Mutating an antibody Fv against a bacterial YfcL family protein

The target, a YfcL family protein or possibly one domain of it: MQIERAENLLQWLLSEEDCENDDRRFYCSYLIAHTSLAMSDSVSDSNFFSTMAQSLLETLDKDKLSDQDKTGINSLWLEACDL

The starting Fv: VH: EVQLVESGGGLVQPGGSLRLSCAASGFTFKYAFIHWVRQSPGKGLEWVARIIILVNSARYADSVKGRFTISADTSKNTAYLQMNSLRAEDTAIYYCSRASQSRYMALGYWGQGTLVTVSS VL: DIQMTQSPILLSASVGDRVTITCRASQDIYSGLAWYQQRTNGSPRLLIYSGSNLYSGVPSRFSGSRSGTDFTLTISSLQPEDEADYYCQQHFSSIYTFGAGTKVEIK

The predicted pose of the binder on its target:
């Protein structure tokens, strides 16, 4: 179910956030915040991942992030999607 | 309407223990990120702990790590702060707060606070 | 920990004045800063989140802006009910930190 995948995503990101790499820690924190937003904006489990993807797309365009950080966040999101 | 009601504050001796409760209503509790924030004279607001309820993930300020435990009971829509080995500097009004629907989880909902006094 | 240096500590102004409060982060926090108001005997109230977004129900005279690690809360025309303590808080890190606060007084 979508909710079990959302739980698995959060647990994975929280585990990865404990890494020693500062950039990866930042990318994890960025995505953790988006799971909270996606769950708060969604009334059904069936659209969590599409809501998450849309929120990420919009946010990366708005936030003043370096190209490196945008790439890193997107790469982490792709890893999360393969879970 | 989102409501957060703290309870369980009181007078306690140094080294003692106290459990605070945060009764929640008006939102889906299991999806919430719940925080405790305290306020003492001269120190202003100090973040204490947060829990991501869905996955039972807790984080703590260094000042309370090892002494305080945040938890949640989804059957009662209630979050808790178990405070052990209390010290005088833990004296404060303790607020329960819920992260808002913001991109960076700012604290949009606050309770009225409960006073904890640690004194001999 | 990310330190938040807030200034001024005390601000005295007249009704109608433009009031500016600043907060500097000890590192890049992107837009991850919130502003709170706390009236005497009240709980904190969220005003601005993510640097510049006005929270629901907050009067439009409040605004937030960012320049690098410097953040500004502006009250465009101070009202009597705006007499309060104001706090910035970074919500970028999983370990939140607050500024020391600014007391705004009406002369």
């Amino acid at each position: 179910m979508q909710i079990e995948r959302a739980e698995n995503l959060l647990q994975w990101l929280l585990s990865e956030e404990d890494c020693e790499n500062d950039d990866r820690r930042f990318y994890c924190s960025y995505l953790i915040a988006h799971t909270s937003l996606a769950m708060s904006d969604s009334v059904s489990d069936s659209n969590f991942f599409s809501t998450m993807a849309q929120s990420l797309l919009e946010t990366l365009d708005k936030d003043k992030l370096s190209d490196q950080d945008k790439t890193g966040i997107n790469s982490l999101w792709l890893e999360a999607c393969d879970l | 309407e989102v409501q957060l009601v703290e309870s369980g504050g009181g007078l306690v001796q140094p080294g003692g223990s106290l459990r605070l409760s945060c009764a929640a209503s008006g939102f889906t509790f299991k999806y919430a990120f719940i925080h405790w924030v305290r306020q003492s004279p001269g120190k202003g607001l100090e973040w204490v702990a947060r829990i991501i309820i869905l996955v039972n993930s807790a984080r703590y300020a260094d000042s309370v790590k090892g002494r305080f435990t945040i938890s949640a009971d989804t059957s009662k829509n209630t979050a808790y702060l178990q405070m052990n080995s209390l010290r005088a500097e833990d004296t404060a009004i303790y607020y329960c707060s819920r992260a808002s629907q913001s991109r960076y989880m700012a604290l949009g909902y606050w309770g009225q606070g409960t006073l904890v006094t640690v004194s001999s | 920990d990310i330190q938040m240096t807030q200034s001024p500590i005390l601000l005295s102004a007249s009704v109608g004045d433009r009031v500016t409060i600043t907060c500097r982060a000890s590192q890049d926090i992107y837009s991850g800063l919130a502003w709170y108001q706390q009236r005497t005997n009240g709980s904190p109230r969220l005003l601005i989140y993510s640097g510049s977004n006005l929270y629901s129900g907050v009067p439009s005279r409040f605004s937030g802006s960012r320049s690098g690690t410097d953040f500004t809360l502006t009250i465009s025309s101070l009202q009597p009910e705006d007499e309060a303590d104001y706090y910035c808080q970074q919500h970028f890190s999983s370990i939140y930190t607050f500024g020391a606060g600014t007391k705004v007084e009406i002369k």

The site was largely helical. CDR-H2 lay against Glu7, Leu10, Gln11 and Leu14 and formed salt bridges with Glu17 and Asp18. CDR-H1 and CDR-H3 covered the stretch from Ala33 to Met39, with CDR-H3 also reaching Asp63, while the light chain met Phe26. Antibody residues carry the prefix H: or L: and are numbered sequentially along each chain; target residues have no prefix.

All structures and binding outcomes here were computed, not measured. Each variant was built on the best design so far, called the template.

1. H:Tyr31Phe and H:Phe33Gln altered CDR-H1, where the tyrosine packed on Met39 and hydrogen-bonded to Asp45, and the phenylalanine rested on Ser36. When they were introduced, the complex was predicted to be far weaker. The Fv could not be placed reliably, so the cause was uncertain, though losing a hydroxyl and an aromatic face could each have mattered.

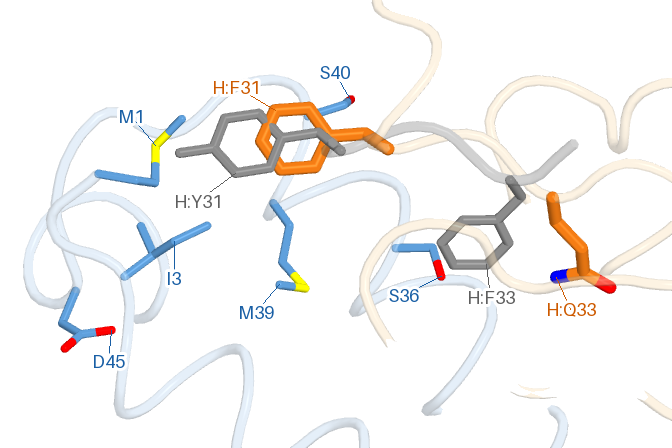
H:Tyr31Phe and H:Phe33Gln near Ser36, Met39 and Asp45, with old side chains gray, new ones orange and target residues blue. Throughout, dashed lines are the polar contacts of just the one model drawn; some don't hold up in repeat predictions, and the text doesn't count them.

2. H:Leu54Arg, H:Gln101Arg and L:Tyr30Trp came together. The leucine lay against Glu7 and Met39, the glutamine grazed Leu37, Ser40 and Asp41, and the tyrosine packed on Phe26. Set against the template, the variant's predicted binding was judged much worse. No dependable pose emerged; arginine may have suited the Met39 surface poorly, but the mutations could not be separated.

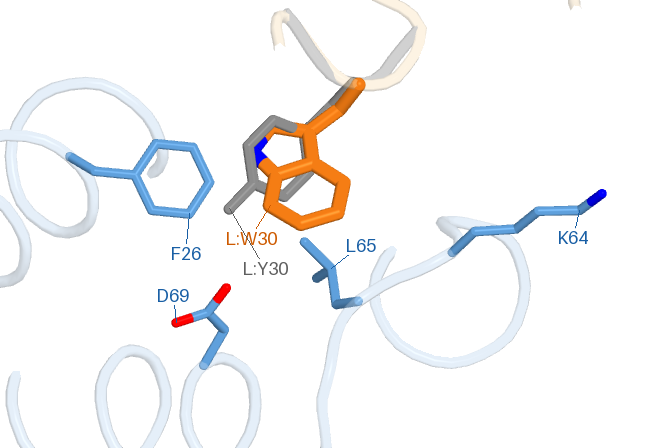
L:Tyr30Trp, overlaid on the template's pose, with Phe26, Leu65 and Asp69.

3. H:Tyr31Asp, H:Ser57Trp and H:Arg103Trp replaced the tyrosine on Met39 and Asp45, a serine just reaching Leu14, and an arginine packed on His34 and Thr59 near the like-charged Lys62. The predicted outcome for engagement was a loss. The binding mode was unresolved, although an aspartate beside Asp45 might well have been repelled.

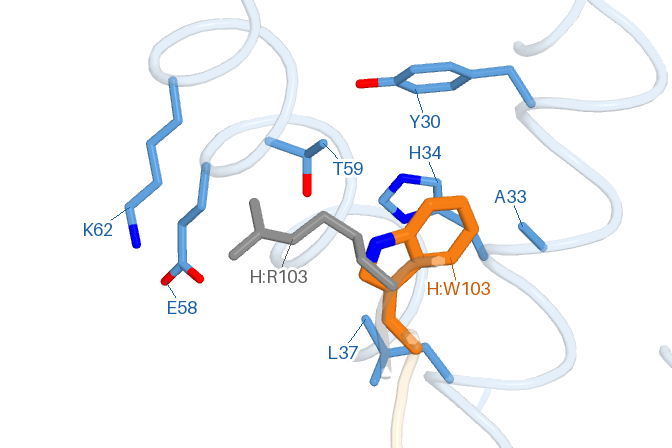
H:Arg103Trp, superposed on the template's pose, among His34, Thr59 and Lys62.

4. H:Tyr31Arg, H:Leu54Phe and H:Arg103Ile changed the two residues on Met39 and the arginine on His34 and Thr59. With these in place, the modelled complex was far weaker. There were no trustworthy contacts to interpret. Every variant lacking H:Tyr31 had fared badly, but each had carried other mutations too.

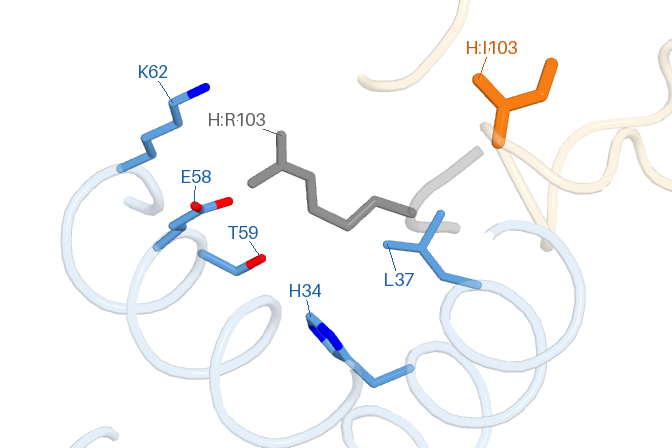
H:Arg103Ile, placed on the template's pose, beside His34, Thr59 and Lys62.

5. H:Ser57Asn lengthened the serine at the edge of Leu14, and L:Gly32Phe put a ring where glycine made no stable contact. Compared with the template, predicted binding was far better. The asparagine packed on Leu14, and the phenylalanine on Phe26, Tyr30 and Asp63. Filling vacant space beside aromatic residues was a plausible source of the gain, though neither mutation was tried alone. Both entered the template.

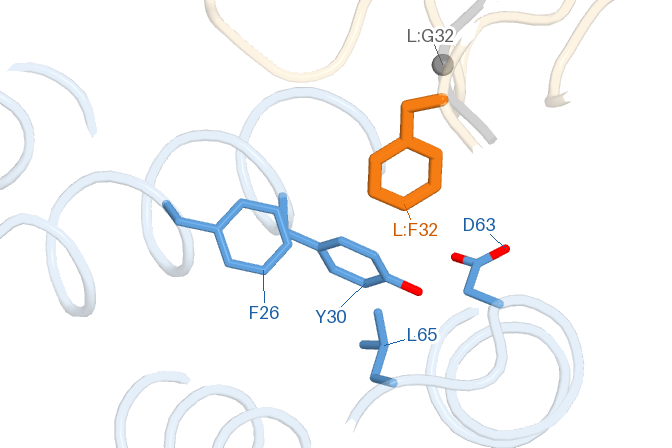
L:Gly32Phe with Phe26, Tyr30, Asp63 and Leu65.

6. H:Phe33Gln, H:Asn57Val and L:Phe32Trp replaced the ring on Ile32 and Ser36, the asparagine on Leu14, and the ring on Phe26, Tyr30 and Asp63. The computed result for engagement was a large loss, with no convincing pose. H:Phe33Gln had now featured in two such losses, which cast suspicion on it without isolating it.

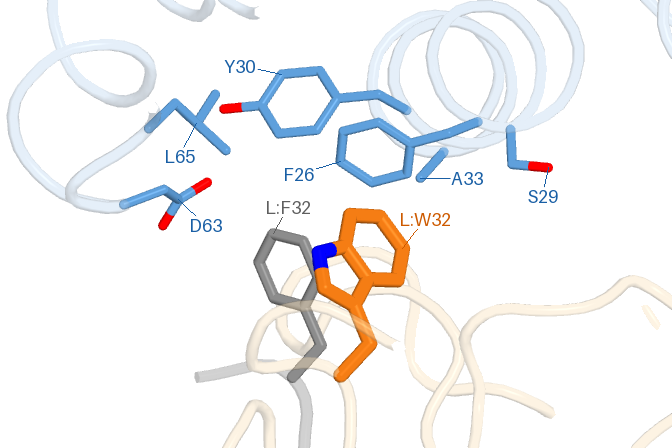
L:Phe32Trp near Phe26, Tyr30 and Asp63.

7. H:Arg103Ile and H:Tyr104Met altered CDR-H3, where the arginine lay along His34, Leu37 and Thr59 and the tyrosine packed against and hydrogen-bonded to Asp63. Once both were introduced, the complex was expected to be much weaker. Its geometry was uncertain, but methionine could have supplied neither the tyrosine's flat ring nor its hydroxyl.

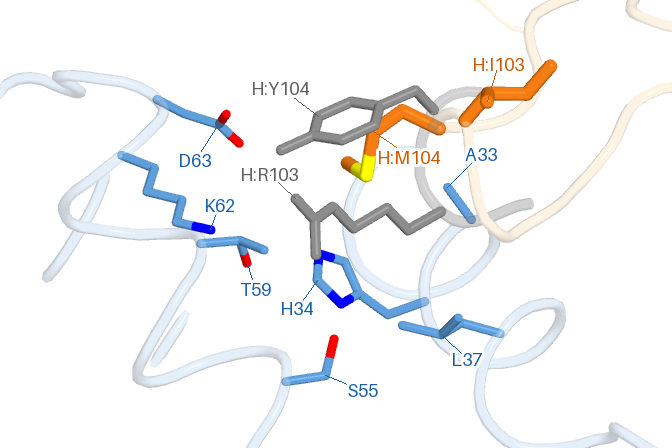
H:Arg103Ile and H:Tyr104Met, overlaid on the template's pose, with His34, Leu37, Thr59 and Asp63.

8. H:Ser102Gly removed a side chain that brushed Ala33, Ser36 and Leu37, and H:Arg103Glu reversed the charge of the arginine on His34, Leu37 and Thr59, near Lys62. The variant's modelled binding was judged far worse than the template's. The glycine only grazed Leu37, and the glutamate found no lasting partner. New CDR-H3 contacts appeared, but the H:Thr28 hydrogen bond to Asp41 and the H:Arg59 salt bridge to Glu17 went. Any relief of repulsion from Lys62 was apparently outweighed by lost packing or a looser loop.

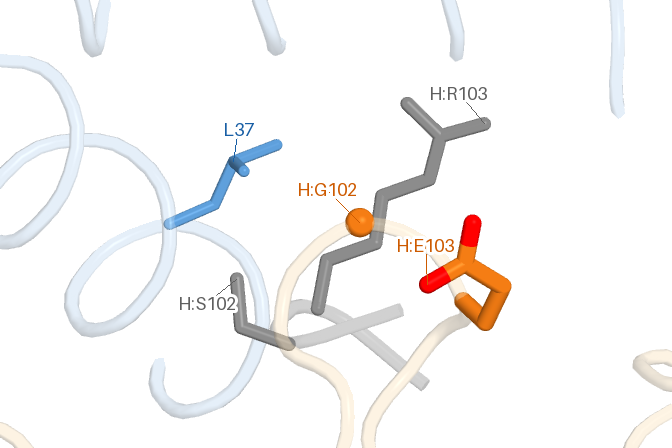
H:Ser102Gly and H:Arg103Glu near Leu37, with the template laid onto the variant's pose.

9. H:Arg59Ile replaced the arginine paired with Glu17 and Asp18, and L:Phe92Ala trimmed a ring packed on Phe26. The predicted effect on engagement was a loss. The isoleucine made no stable contact and the alanine only skimmed Phe26 and Ser29. A new hydrogen bond from L:Ser94 to Glu17 seemed too little to repay the missing salt bridges and aromatic packing.

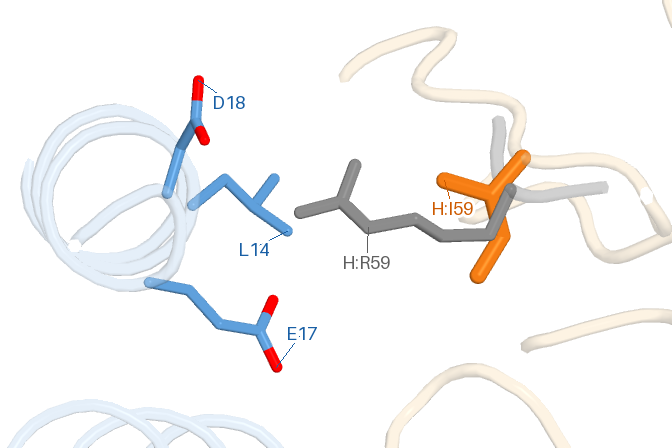
H:Arg59Ile beside Leu14, Glu17 and Asp18.

10. H:Thr28Ile replaced a threonine that packed on and hydrogen-bonded to Asp41, while H:Ile52Leu moved the branch point of a side chain on Leu14. When they were introduced, the predicted complex was far weaker. No reliable pose was found. Isoleucine would have been a poor neighbor for a carboxylate, but the blame could not be assigned.

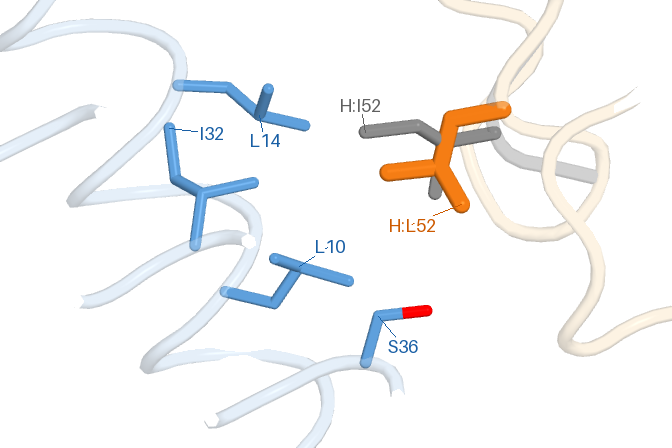
H:Ile52Leu among Leu10, Leu14, Ile32 and Ser36.

11. H:Ile52Leu, at the Leu14 contact, was next paired with L:Tyr30Arg, where the tyrosine packed on Phe26 and Leu65 and hydrogen-bonded to Asp69. Against the template, predicted binding was judged better. The arginine formed salt bridges with Asp23 and Asp69 while still lying on Phe26, a combination suited to a long aliphatic stem with a charged tip. The pose shifted: the leucine met Leu10, H:Tyr104 gained Tyr30, and H:Thr28 lost its hydrogen bond to Asp41. Charge pairing probably helped, and the leucine was evidently acceptable in this company. Both were carried forward.

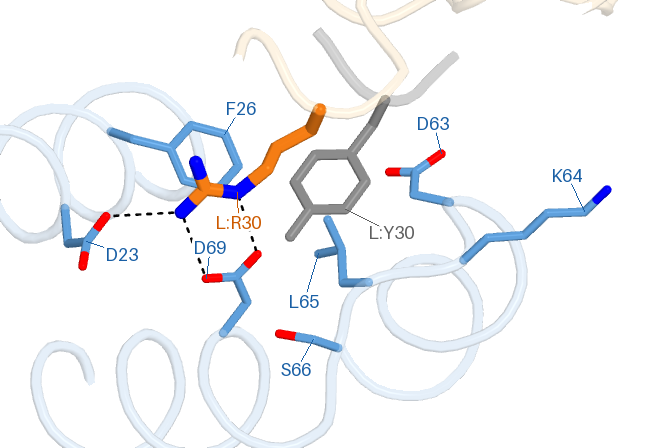
L:Tyr30Arg with Asp23, Phe26, Leu65 and Asp69.

12. L:Gln27Arg changed a residue with no regular target contact, and L:Phe32Tyr added a hydroxyl to the ring on Phe26, Tyr30, Asp63 and Leu65. Engagement was computed to decline. The arginine paired with Asp22 but came close to Arg25. The tyrosine kept only Phe26, and H:Tyr104 exchanged Tyr30 and Ala33 for Asp63. The hydroxyl may have fitted badly, and repulsion may have offset the new salt bridge.

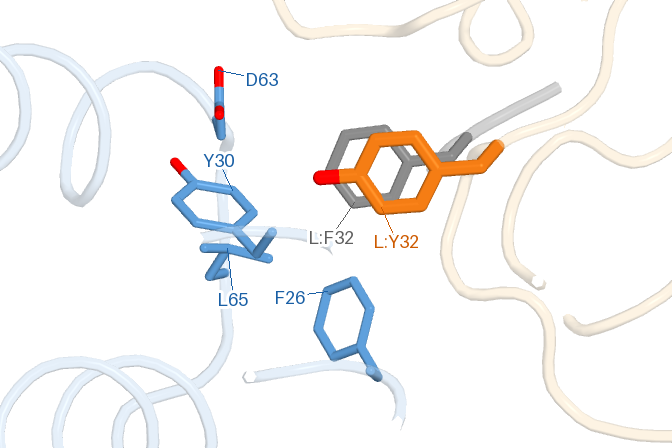
L:Phe32Tyr against Phe26, Tyr30, Asp63 and Leu65.

13. H:Thr28Asn and L:Ile29Val changed residues then without stable target contacts, and L:Ser94Tyr enlarged a serine that grazed Glu17 and Ser29. With all three introduced, the complex was predicted to be tighter. The tyrosine packed on Glu17 and Arg25, the asparagine only brushed Ser40, and the valine stayed clear. H:Gln101 also gained Ala33, and H:Tyr104 gained Phe26. A ring lying along long charged side chains was the likeliest contributor, although it was not isolated. All three joined the template.

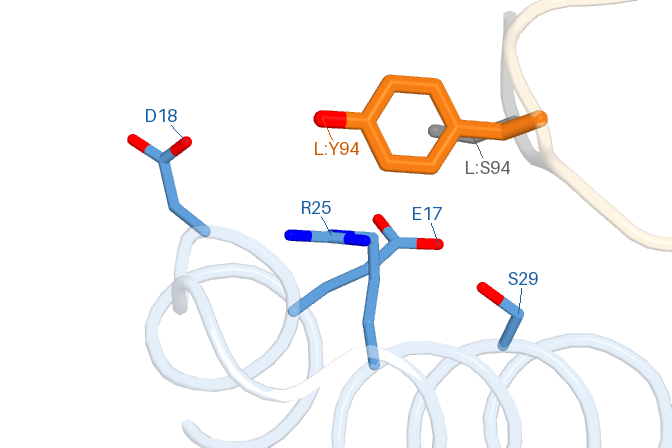
L:Ser94Tyr with Glu17, Arg25 and Ser29.

14. H:Asn57Tyr and L:Phe92Trp enlarged the residues on Leu14 and Phe26, respectively. The variant's predicted binding was rated worse than the template's. Both retained their partners, and the tyrosine added a hydrogen bond to Asp18, but H:Phe33 left Ser36 and H:Tyr104 left Ala33. The extra bulk may have eased the Fv off the central helix.

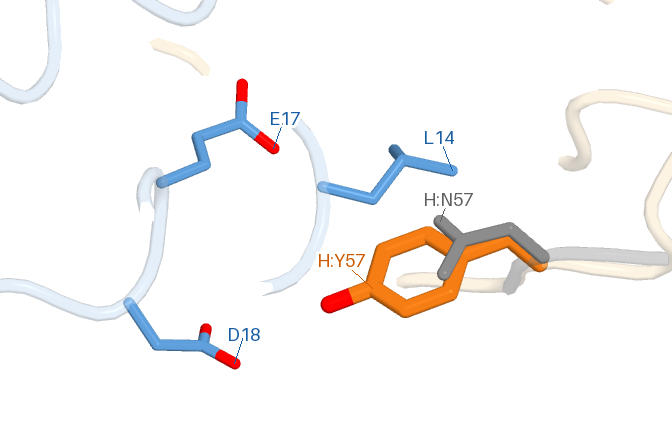
H:Asn57Tyr near Leu14, Glu17 and Asp18.

15. H:Met105Ile replaced the methionine on Ala33, and L:Phe32Asp the ring on Phe26, Asp63 and Leu65. The modelled consequence for engagement was a loss. The isoleucine no longer held the target and the aspartate scarcely reached Phe26. H:Arg103 gained a salt bridge to Asp63, but H:Gln101 and H:Tyr104 shed packing contacts. Isoleucine probably lacked methionine's reach, and a carboxylate seemed ill suited to a greasy patch edged by Asp63.

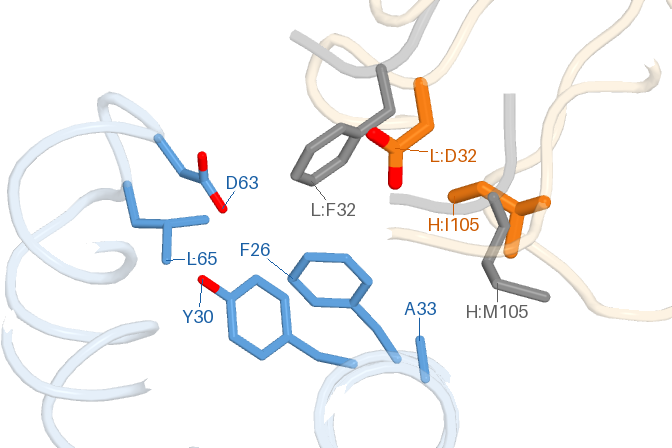
L:Phe32Asp and H:Met105Ile with Phe26, Ala33, Asp63 and Leu65.

16. H:Asn57Leu and L:Tyr94His replaced the asparagine on Leu14 and the tyrosine on Glu17 and Arg25. When they were introduced, the computed complex was far weaker. The histidine hydrogen-bonded to Glu17 and Ser29 instead of packing, and the leucine only grazed Leu14. H:Leu52 and H:Val55 both left Leu10, suggesting that CDR-H2 had slipped and that the new polar contacts did not compensate.

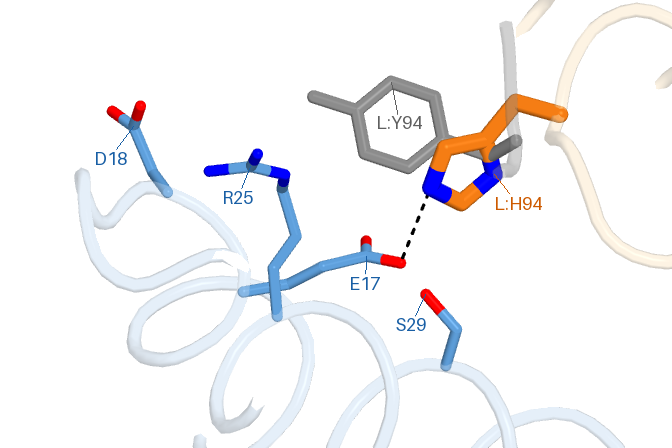
L:Tyr94His beside Glu17, Arg25 and Ser29.

17. H:Val55Tyr, H:Asn57Met and L:Arg30Asn replaced the valine on Leu10 and Gln11, the asparagine on Leu14, and the arginine bridging Asp23 and Asp69. Predicted binding was judged much worse than the template's. The tyrosine spread from Glu7 to Leu14 and the methionine kept Leu14, but the new asparagine made only glancing contacts. H:Leu54 also lost Met39, and H:Tyr104 lost Ala33. The missing salt bridges were a likely cost, perhaps compounded by crowding in CDR-H2.

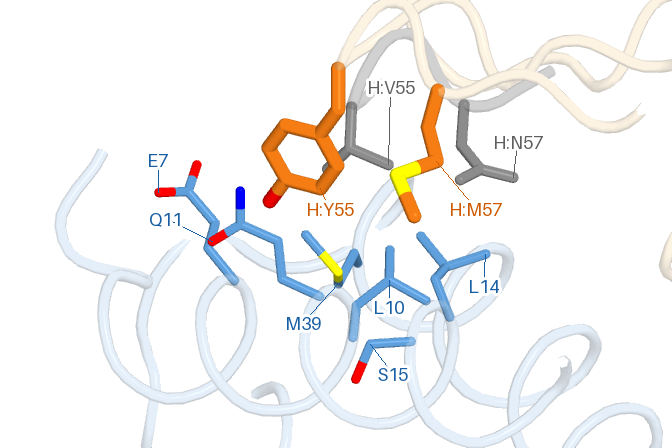
H:Val55Tyr and H:Asn57Met along Glu7, Leu10, Gln11 and Leu14.

The best design was variant 13, which had a confidently modelled interface and far better predicted binding than the starting Fv. It carried H:Thr28Asn, H:Ile52Leu, H:Ser57Asn, L:Ile29Val, L:Tyr30Arg, L:Gly32Phe and L:Ser94Tyr.

Its sequence: VH: EVQLVESGGGLVQPGGSLRLSCAASGFNFKYAFIHWVRQSPGKGLEWVARILILVNNARYADSVKGRFTISADTSKNTAYLQMNSLRAEDTAIYYCSRASQSRYMALGYWGQGTLVTVSS VL: DIQMTQSPILLSASVGDRVTITCRASQDVRSFLAWYQQRTNGSPRLLIYSGSNLYSGVPSRFSGSRSGTDFTLTISSLQPEDEADYYCQQHFSYIYTFGAGTKVEIK

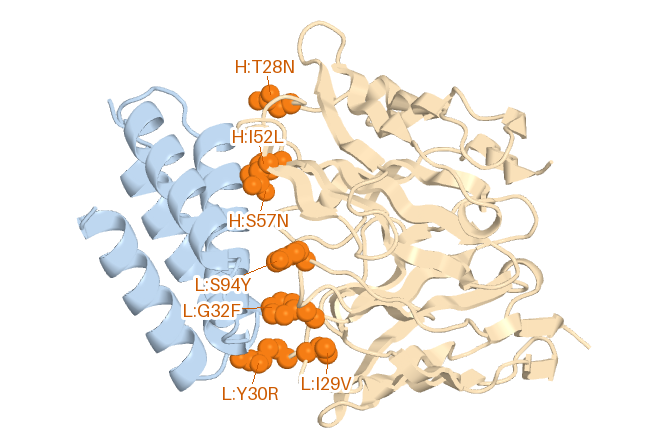
The final complex, with the target pale blue, the Fv pale orange and side chains differing from the start as orange spheres.

Since mutations always came in groups, the preferences at single positions remained inferences. The predictions favored an aromatic cluster around Phe26, built from L:Phe32, L:Phe92 and H:Tyr104, the last also covering Ser29, Tyr30 and Ala33. Around it they favored arginine where the target was acidic, with L:Arg30 on Asp23 and Asp69 and H:Arg59 on Glu17, and a tyrosine at L:94 lying along Glu17 and Arg25.

On the heavy chain, they favored modest side chains in CDR-H2: H:Leu52 and H:Val55 on Leu10, H:Leu54 on Met39, and H:Asn57 on Leu14. The central helix was held by the rings of H:Tyr31 and H:Phe33 and by H:Gln101 and H:Met105 on Ala33. H:Arg103 also seemed worth keeping, since every variant replacing it did worse, although the final contacts did not explain why.

The predictions disfavored bulkier or more hydrophobic residues at H:57, tryptophan, tyrosine or aspartate in place of L:Phe32, and removal of the paired arginines. A new hydrogen bond or salt bridge was generally a poor trade when packing on Phe26, Ala33 or Leu10 went with it.